Predicted effects of nanobody mutations at a helical site on a bacterial thymidine kinase

Target, bacterial thymidine kinase (possibly one domain of the full protein): MSKLYFRYGAMNCGKTTALLQVAHNYEERGQNVLIMKPALDKKGNDEIVSRLGISRKVDILLDETMHPIFMIQEILDKNIHCILVDEAQFLKREQVDELYTITKLFDIPVISYGLRTSSEMELFEGSERLLAIADRLEELVTICRCGHRATINVRLDRNGNIVFGGQEQVAIDGIDANYESYCGKCHIEQVRGMTKEKILDYVKKK
Starting binder, a nanobody of 114 residues: QVQLVESGGGLVQVGGSLRLSCVVSGSIFSISPVGWYRQAPGKRREMVADITILDSTDYAGSVKGRFTISRDNAKKTSYLQMNNVKPEDTGVYYCRLRAPEDYWGQGTQVTVSS

In silico complex, binder last:
Amino acid sequence: MSKLYFRYGAMNCGKTTALLQVAHNYEERGQNVLIMKPALDKKGNDEIVSRLGISRKVDILLDETMHPIFMIQEILDKNIHCILVDEAQFLKREQVDELYTITKLFDIPVISYGLRTSSEMELFEGSERLLAIADRLEELVTICRCGHRATINVRLDRNGNIVFGGQEQVAIDGIDANYESYCGKCHIEQVRGMTKEKILDYVKKK
Amino acid sequence: QVQLVESGGGLVQVGGSLRLSCVVSGSIFSISPVGWYRQAPGKRREMVADITILDSTDYAGSVKGRFTISRDNAKKTSYLQMNNVKPEDTGVYYCRLRAPEDYWGQGTQVTVSS
């Protein structure tokens, strides 16, 4: 039975590179893939570009009104062996449910790649639903500047200053802001400015 | 060929309950997301609740905790259970299938009286 996968990681974990490697692996065996990417607005870029500079045109740019399950005839006509989804955190909940249904009724695996959490440590809509129903959850590792596993994205402005809040759903294919990935400890200490000493000092004052 | 018929509207007292039904003719019901919308006089039609083909639900903030959307594929029917109704819930309630095309019902009137 084909599975819905969610492969998630912090920014800079190589999600798009991993997606393109899977596409290459299928195509070397003569098997076709279909690449989807959600579009946050109508001007969306129909290319995906890895951090290594390799680019590829997506087959379907999904806006919020599109329903993958009703694209099934096109998928079957193209003899698709696997569906790959980039930026899956931006999928609508209903689109995730339809992709799940495709894996079960049409026996086509769907491998989705995306962020789990926003820079405010909240779930994206697509990621929330994927975490709930995907058959496989796989973390793609990236490293904090301290050397430990990074799990939290921190948004930076054009000058490299940390930005709290704001609209992460504004960026689609080109990020208007920079991100850096932090482990939990570095995030607490360096981004939130919390230290053990400050907490112990307040608790002792009673 | 696809038709949607709402029923169950009427007069209800503030704080009361009402259950709306939407019966759909057509086999696409089970594979189409369902939405309930409402329109008060002089206002735009607004989303109230929706439900995916796997029964995942979402609600407008103004009705969350008070209304419940559900669907029964065997009966090709969606329900909107309205509890603890308020005067601002007054309006015409429409059901909608959103895929592959938009299909709308004719609406059913709900009037909340004090």

Thymidine kinase transfers a phosphate group to thymidine. Residues are numbered sequentially along each chain as shown, so the nanobody numbers do not follow an antibody numbering scheme. Binding effects were inferred from computed models of the complex and from how favorably their interfaces were rated; nothing was measured.

The modelled site lay mostly on helices of the target. Its center was strongly charged, with Glu94, Asp97 and Glu98 supplying negative charge and Arg93 a positive one. Around this center were the nonpolar or aromatic residues Ile69, Phe70 and Tyr100, together with Thr101 and the loop residue His67.

The starting binder met this surface with all three of its variable loops. In the first loop, Ile31 lay against target Phe70 and Pro33 against target His67. In the second, Asp50 and Asp58 formed salt bridges with target Arg93, although Asp50 also sat near the like-charged Glu94. Ser56 hydrogen-bonded to Arg93 through both its backbone and its side chain, and Thr52 hydrogen-bonded to target Asp97. Ile53 touched target Glu98 and Thr101, while Leu54 contacted Asp97 and Tyr100. In the third loop, Arg98 formed a salt bridge with target Glu94, Ala99 touched His67 and Phe70, and Pro100 touched Phe70. This binder served as the first template, and each step was compared with the template current at that point.

Following the mutation arginine 98 to lysine, the modelled complex showed essentially unchanged binding, and the template was kept. In the template, binder Arg98 formed a salt bridge with target Glu94. Lys98 kept that salt bridge and also touched target His67, while the neighboring binder residue Pro33 came into contact with Glu94. The likely reason for the similar result is that both side chains carry the positive charge that suits Glu94.

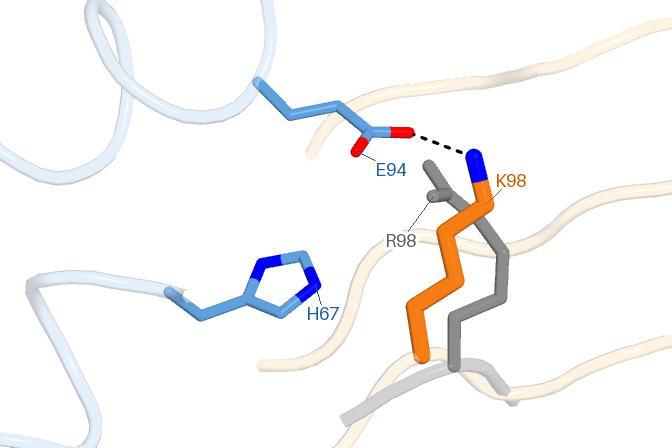
Close-up of arginine 98 to lysine, with the old side chain in gray, the new one in orange and target residues His67 and Glu94 in blue. Each close-up shows one of several predicted models, with close polar atoms joined by dashes; the text counts only contacts that most of the models share.

With alanine 99 to leucine introduced into the binder, binding to the target was predicted to weaken greatly, and the template stayed in place. Binder Ala99 had made small nonpolar contacts with target His67 and Phe70. The model of the leucine variant gave no dependable placement, so its new contacts cannot be read. Leucine is also nonpolar but considerably larger, which suggests that bulk, not polarity, was the difficulty at this position.

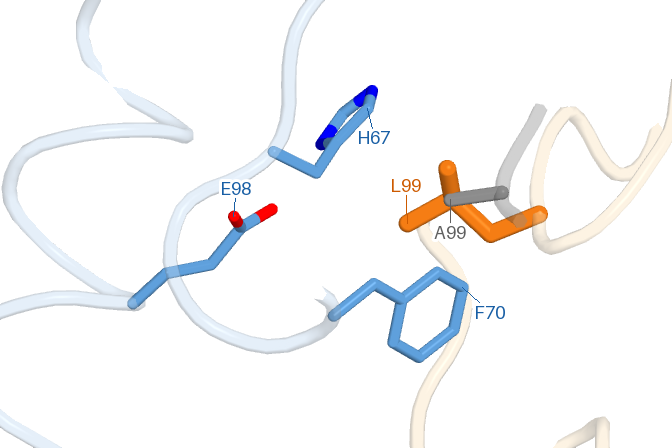
Close-up of alanine 99 to leucine, with target residues His67, Phe70 and Glu98.

The next variant combined threonine 57 to tryptophan with arginine 98 to asparagine; its predicted verdict was strongly destabilizing for binding, and it was not carried forward. Binder Thr57 had only a marginal contact with target Arg93, whereas binder Arg98 held the salt bridge to target Glu94. The variant had no reliable modelled pose. Asparagine is uncharged and cannot replace that salt bridge, which may have contributed, but the large tryptophan arrived at the same time and the two effects cannot be separated.

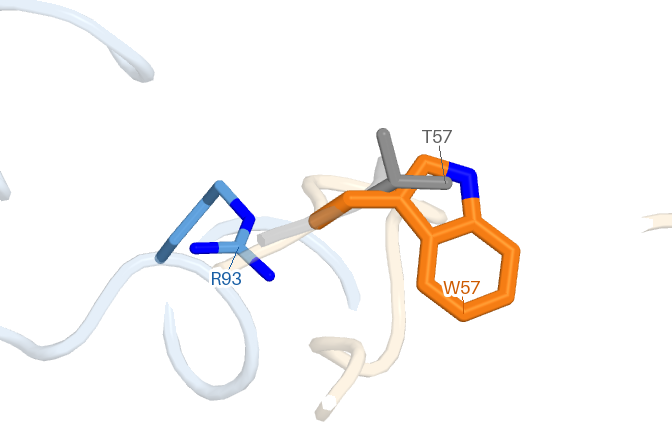
Close-up of threonine 57 to tryptophan, laid onto the pose of the earlier design, with target residue Arg93.

The aspartate 58 to glutamine variant showed predicted binding to the target about equal to that of the template, which was retained. Binder Asp58 had formed a salt bridge with target Arg93. Gln58 lost the charge but stayed in contact with Arg93 and gained a hydrogen bond to target Glu125, and binder Ile28 newly touched target Phe70. These new contacts may have offset the lost salt bridge, since glutamine is polar and can still hydrogen-bond.

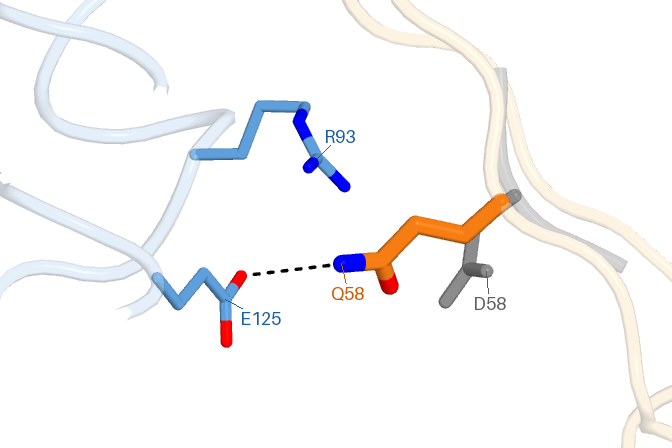
Close-up of aspartate 58 to glutamine, with target residues Arg93 and Glu125.

Judged against the template, leucine 54 to glutamine conferred greatly diminished predicted binding to the target, and the mutation was dropped. Binder Leu54 had rested against target Asp97 and Tyr100. No trustworthy pose was obtained for the glutamine variant, so the fate of those contacts is unknown. A plausible reason is the loss of a nonpolar side chain beside the aromatic Tyr100, because glutamine is similar in size but polar.

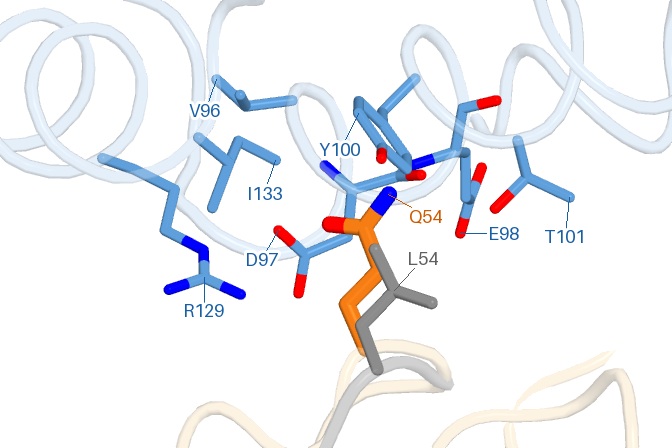
Close-up of leucine 54 to glutamine, laid onto the pose of the earlier design, with target residues Val96, Asp97, Glu98, Tyr100, Thr101, Arg129 and Ile133.

Following the mutation proline 33 to asparagine, the modelled complex showed improved binding, and this variant became the new template. Binder Pro33 had touched target His67. Asn33 instead contacted target Glu94 and hydrogen-bonded to target Glu98. Elsewhere, binder Ile53 gained a contact with target Asp97, while binder Ala99 lost its contact with His67. The gain probably reflects the exchange of a nonpolar side chain for a polar one that can hydrogen-bond on this acidic surface.

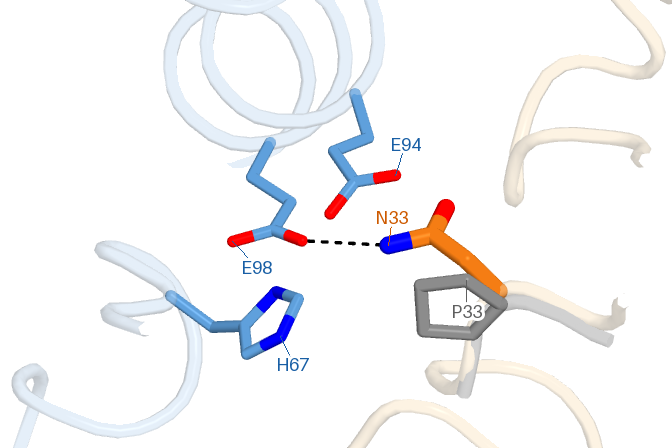
Close-up of proline 33 to asparagine, with target residues His67, Glu94 and Glu98.

With serine 56 to alanine introduced into the binder carrying Asn33, binding to the target was predicted to weaken, and the template was unchanged. Binder Ser56 had hydrogen-bonded to target Arg93 through its backbone and its side chain. Ala56 still touched Arg93, but neither hydrogen bond remained, and the salt bridge between binder Asp50 and Arg93 was lost as well. Alanine has no hydroxyl group, so the loss of polar contact with Arg93 is a reasonable explanation.

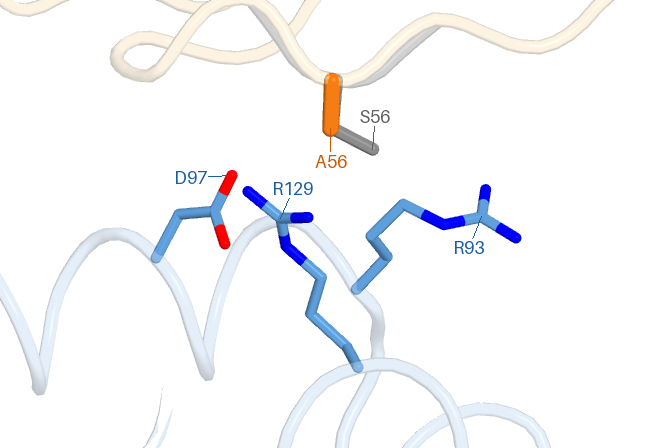
Close-up of serine 56 to alanine, with target residues Arg93, Asp97 and Arg129.

The following variant paired leucine 54 to arginine with serine 56 to aspartate; the predicted verdict was strongly destabilizing for binding, and the template stood. Binder Leu54 had contacted target Asp97 and Tyr100, and binder Ser56 had hydrogen-bonded to target Arg93. The modelled pose was too uncertain to show what replaced these contacts. Opposite charges were available on the target for both new side chains, yet this evidently did not suffice in the prediction. Replacing nonpolar Leu54 with a charged residue may have been costly, but the pair does not show which mutation did the harm.

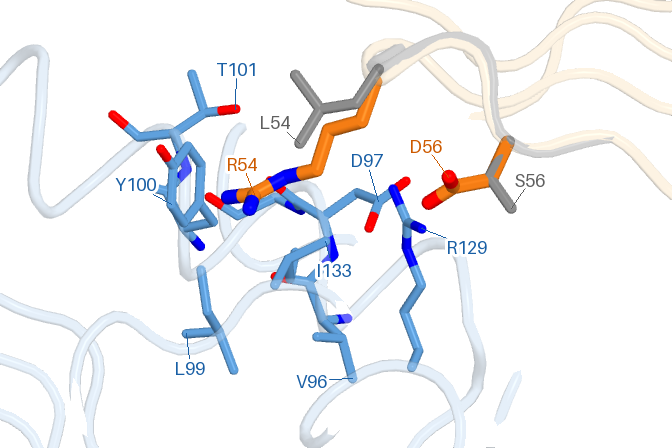
Close-up of leucine 54 to arginine and serine 56 to aspartate, laid onto the pose of the earlier design, with target residues Val96, Asp97, Glu98, Leu99, Tyr100, Thr101, Arg129 and Ile133.

The variant with isoleucine 53 to arginine and threonine 57 to tyrosine showed greatly reduced predicted binding to the target and was set aside. Binder Ile53 had contacted target Asp97, Glu98 and Thr101, while binder Thr57 had only grazed target Arg93. The variant could not be placed with confidence. Arginine might have been expected to suit the two acidic residues, but any such benefit did not carry the pair. Since both side chains changed together, the cause remains open.

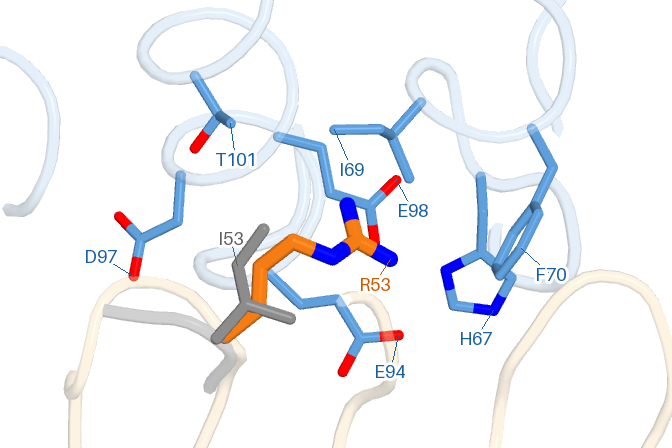
Close-up of isoleucine 53 to arginine, laid onto the pose of the earlier design, with target residues His67, Ile69, Phe70, Glu94, Asp97, Glu98 and Thr101.

Judged against the template, serine 56 to lysine together with aspartate 58 to glutamate conferred greatly diminished predicted binding to the target, and neither mutation was kept. In the template, binder Ser56 hydrogen-bonded to target Arg93 and binder Asp58 formed a salt bridge with the same residue. The variant lacked a firm pose. Lysine would bring positive charge toward the positively charged Arg93, a likely source of repulsion, though the share due to glutamate 58 is unknown.

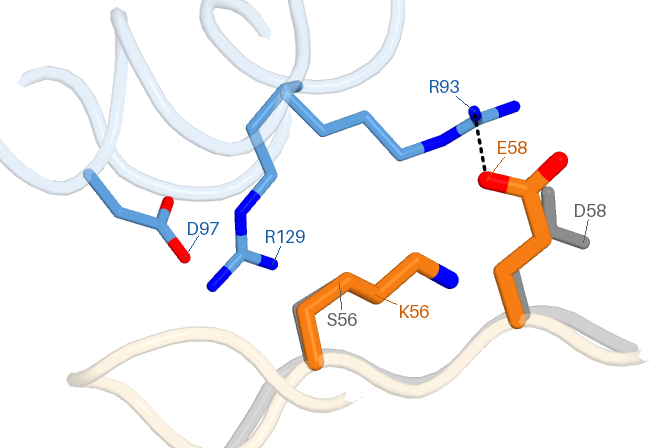
Close-up of serine 56 to lysine and aspartate 58 to glutamate, with target residues Arg93, Asp97 and Arg129.

Following the mutations aspartate 58 to glutamate and arginine 98 to glycine, the modelled complex showed impaired binding, and the template was retained. Binder Glu58 preserved the salt bridge with target Arg93 but came near the like-charged target Glu125. Binder Gly98 lost the salt bridge that Arg98 had made with target Glu94, leaving only slight contact with His67 and Phe70. Binder Asp50 also came close to Glu94. The loss of positive charge opposite Glu94 is a plausible contributor, but the pair does not isolate it.

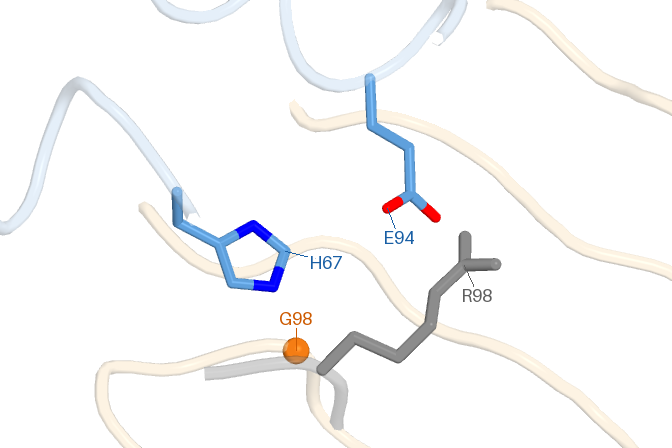
Close-up of arginine 98 to glycine, with target residues His67 and Glu94.

With asparagine 33 to glutamine introduced into the binder, binding to the target was predicted to weaken, so Asn33 remained in the template. Binder Asn33 had contacted target Glu94 and hydrogen-bonded to target Glu98. Gln33 kept the first contact but not the hydrogen bond, and binder Ile53 lost its contact with target Asp97. Both side chains end in an amide, so the extra length of glutamine probably fits this spot less well.

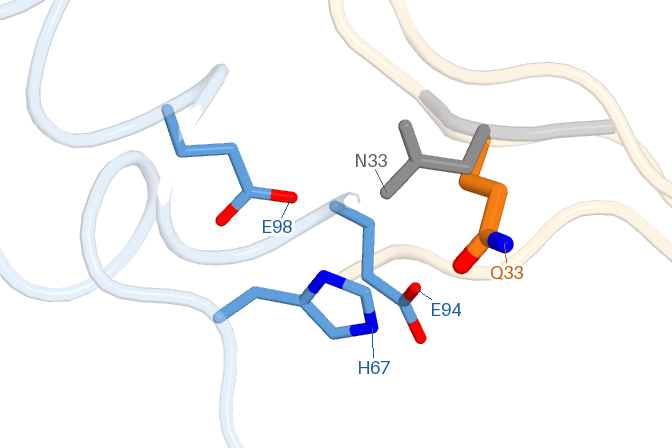
Close-up of asparagine 33 to glutamine, with target residues His67, Glu94 and Glu98.

The next variant carried threonine 52 to valine; its predicted verdict was strongly destabilizing for binding, and the template was unchanged. Binder Thr52 had touched target Arg93, Glu94 and Asp97 and hydrogen-bonded to Asp97. The valine variant yielded no pose firm enough for its contacts to be described. Valine is close to threonine in size but has no hydroxyl group, which points to the hydrogen bond with Asp97 as the likely loss.

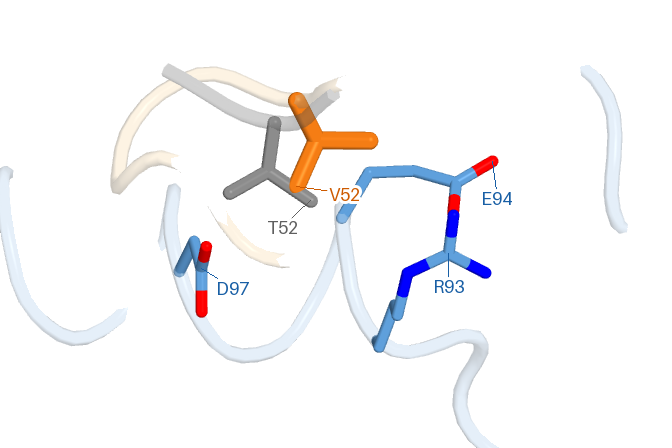
Close-up of threonine 52 to valine, with target residues Arg93, Glu94 and Asp97.

The serine 32 to glycine variant showed reduced predicted binding to the target and was not adopted. Binder Ser32 had made only a faint contact with target Phe70, and Gly32 made no steady contact at all. Binder Asp50 also came near the like-charged target Glu94, which may have been unfavorable. These small changes do not fully explain the result.

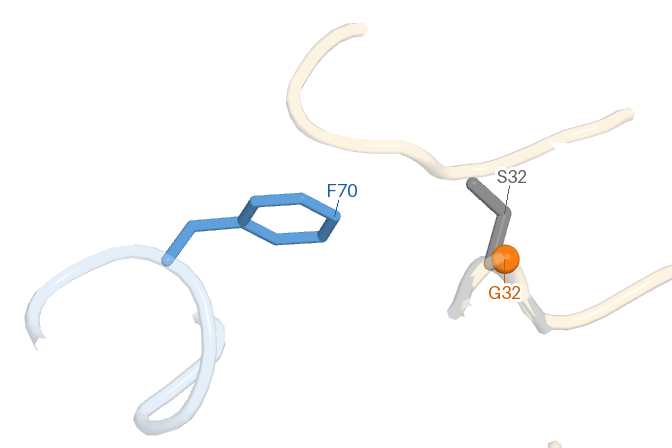
Close-up of serine 32 to glycine, with target residue Phe70.

Judged against the template, arginine 98 to lysine together with alanine 99 to glycine conferred greatly improved predicted binding to the target, and the pair was carried forward with Asn33. Binder Lys98 kept the salt bridge with target Glu94 and added contact with target His67. Binder Gly99 had only light contact with His67 and Phe70, where Ala99 had rested against Phe70. Binder Ile31 gained a contact with target Ile69, but binder Asp50 lost its salt bridge with target Arg93 and approached Glu94. The contacts therefore do not account for the size of the gain. Lysine 98 alone had been neutral in the starting binder, but glycine 99 was never tried alone, so the credit cannot be assigned.

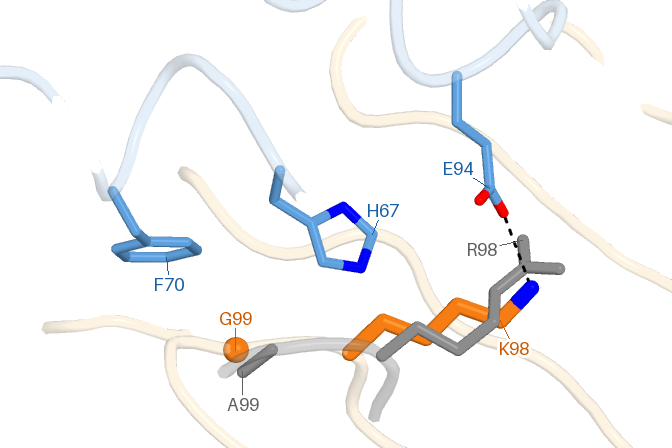
Close-up of arginine 98 to lysine and alanine 99 to glycine, with target residues His67, Phe70 and Glu94.

This last variant was the best of the series. It differed from the starting binder at three positions, Asn33, Lys98 and Gly99, and was predicted to bind far better.

Final binder: QVQLVESGGGLVQVGGSLRLSCVVSGSIFSISNVGWYRQAPGKRREMVADITILDSTDYAGSVKGRFTISRDNAKKTSYLQMNNVKPEDTGVYYCRLKGPEDYWGQGTQVTVSS

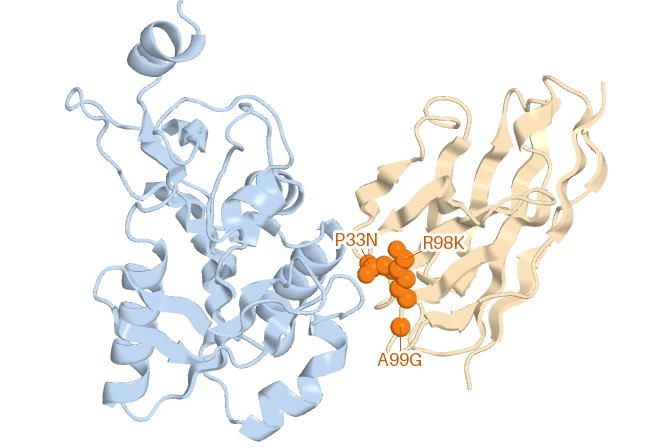
The whole final complex, with the target in pale blue, the binder in pale orange and the side chains that differ from the starting binder as orange spheres.

Taken together, the predictions favored a binder that matched the target's mixed surface position by position. Opposite target Glu94, binder position 98 favored a positive charge: arginine and lysine ranked alike when exchanged alone, whereas asparagine and glycine appeared only in weaker pairs. Opposite target Glu98, position 33 favored asparagine over both nonpolar proline and the longer glutamine. Opposite target Asp97, position 52 favored threonine, with its hydroxyl group, over valine.

Nonpolar side chains were favored at two neighboring positions. Leucine 54, beside target Tyr100, was much preferred to glutamine, and arginine there also failed, though only in a pair. Isoleucine 53 was retained, but its one replacement, arginine, was tested alongside another mutation, so that preference is less certain. Ile31 and Pro100, which met target Phe70 in the final model, were never varied.

Near target Arg93, serine 56 was preferred to alanine, while lysine and aspartate were seen only in unsuccessful pairs. Position 58 was more tolerant, since aspartate and glutamine ranked alike; glutamate was never tested alone. Asp50 was not varied, and its closeness to target Glu94 in the final model remains a possible weakness.

The predictions advised against bulk at position 99, where leucine was strongly unfavorable and glycine belonged to the best pair. They also gave reason for caution with large aromatic residues at position 57, although tryptophan and tyrosine were each tested only in combination. Serine 32 was worth keeping over glycine despite its faint contact, for reasons the models did not make clear.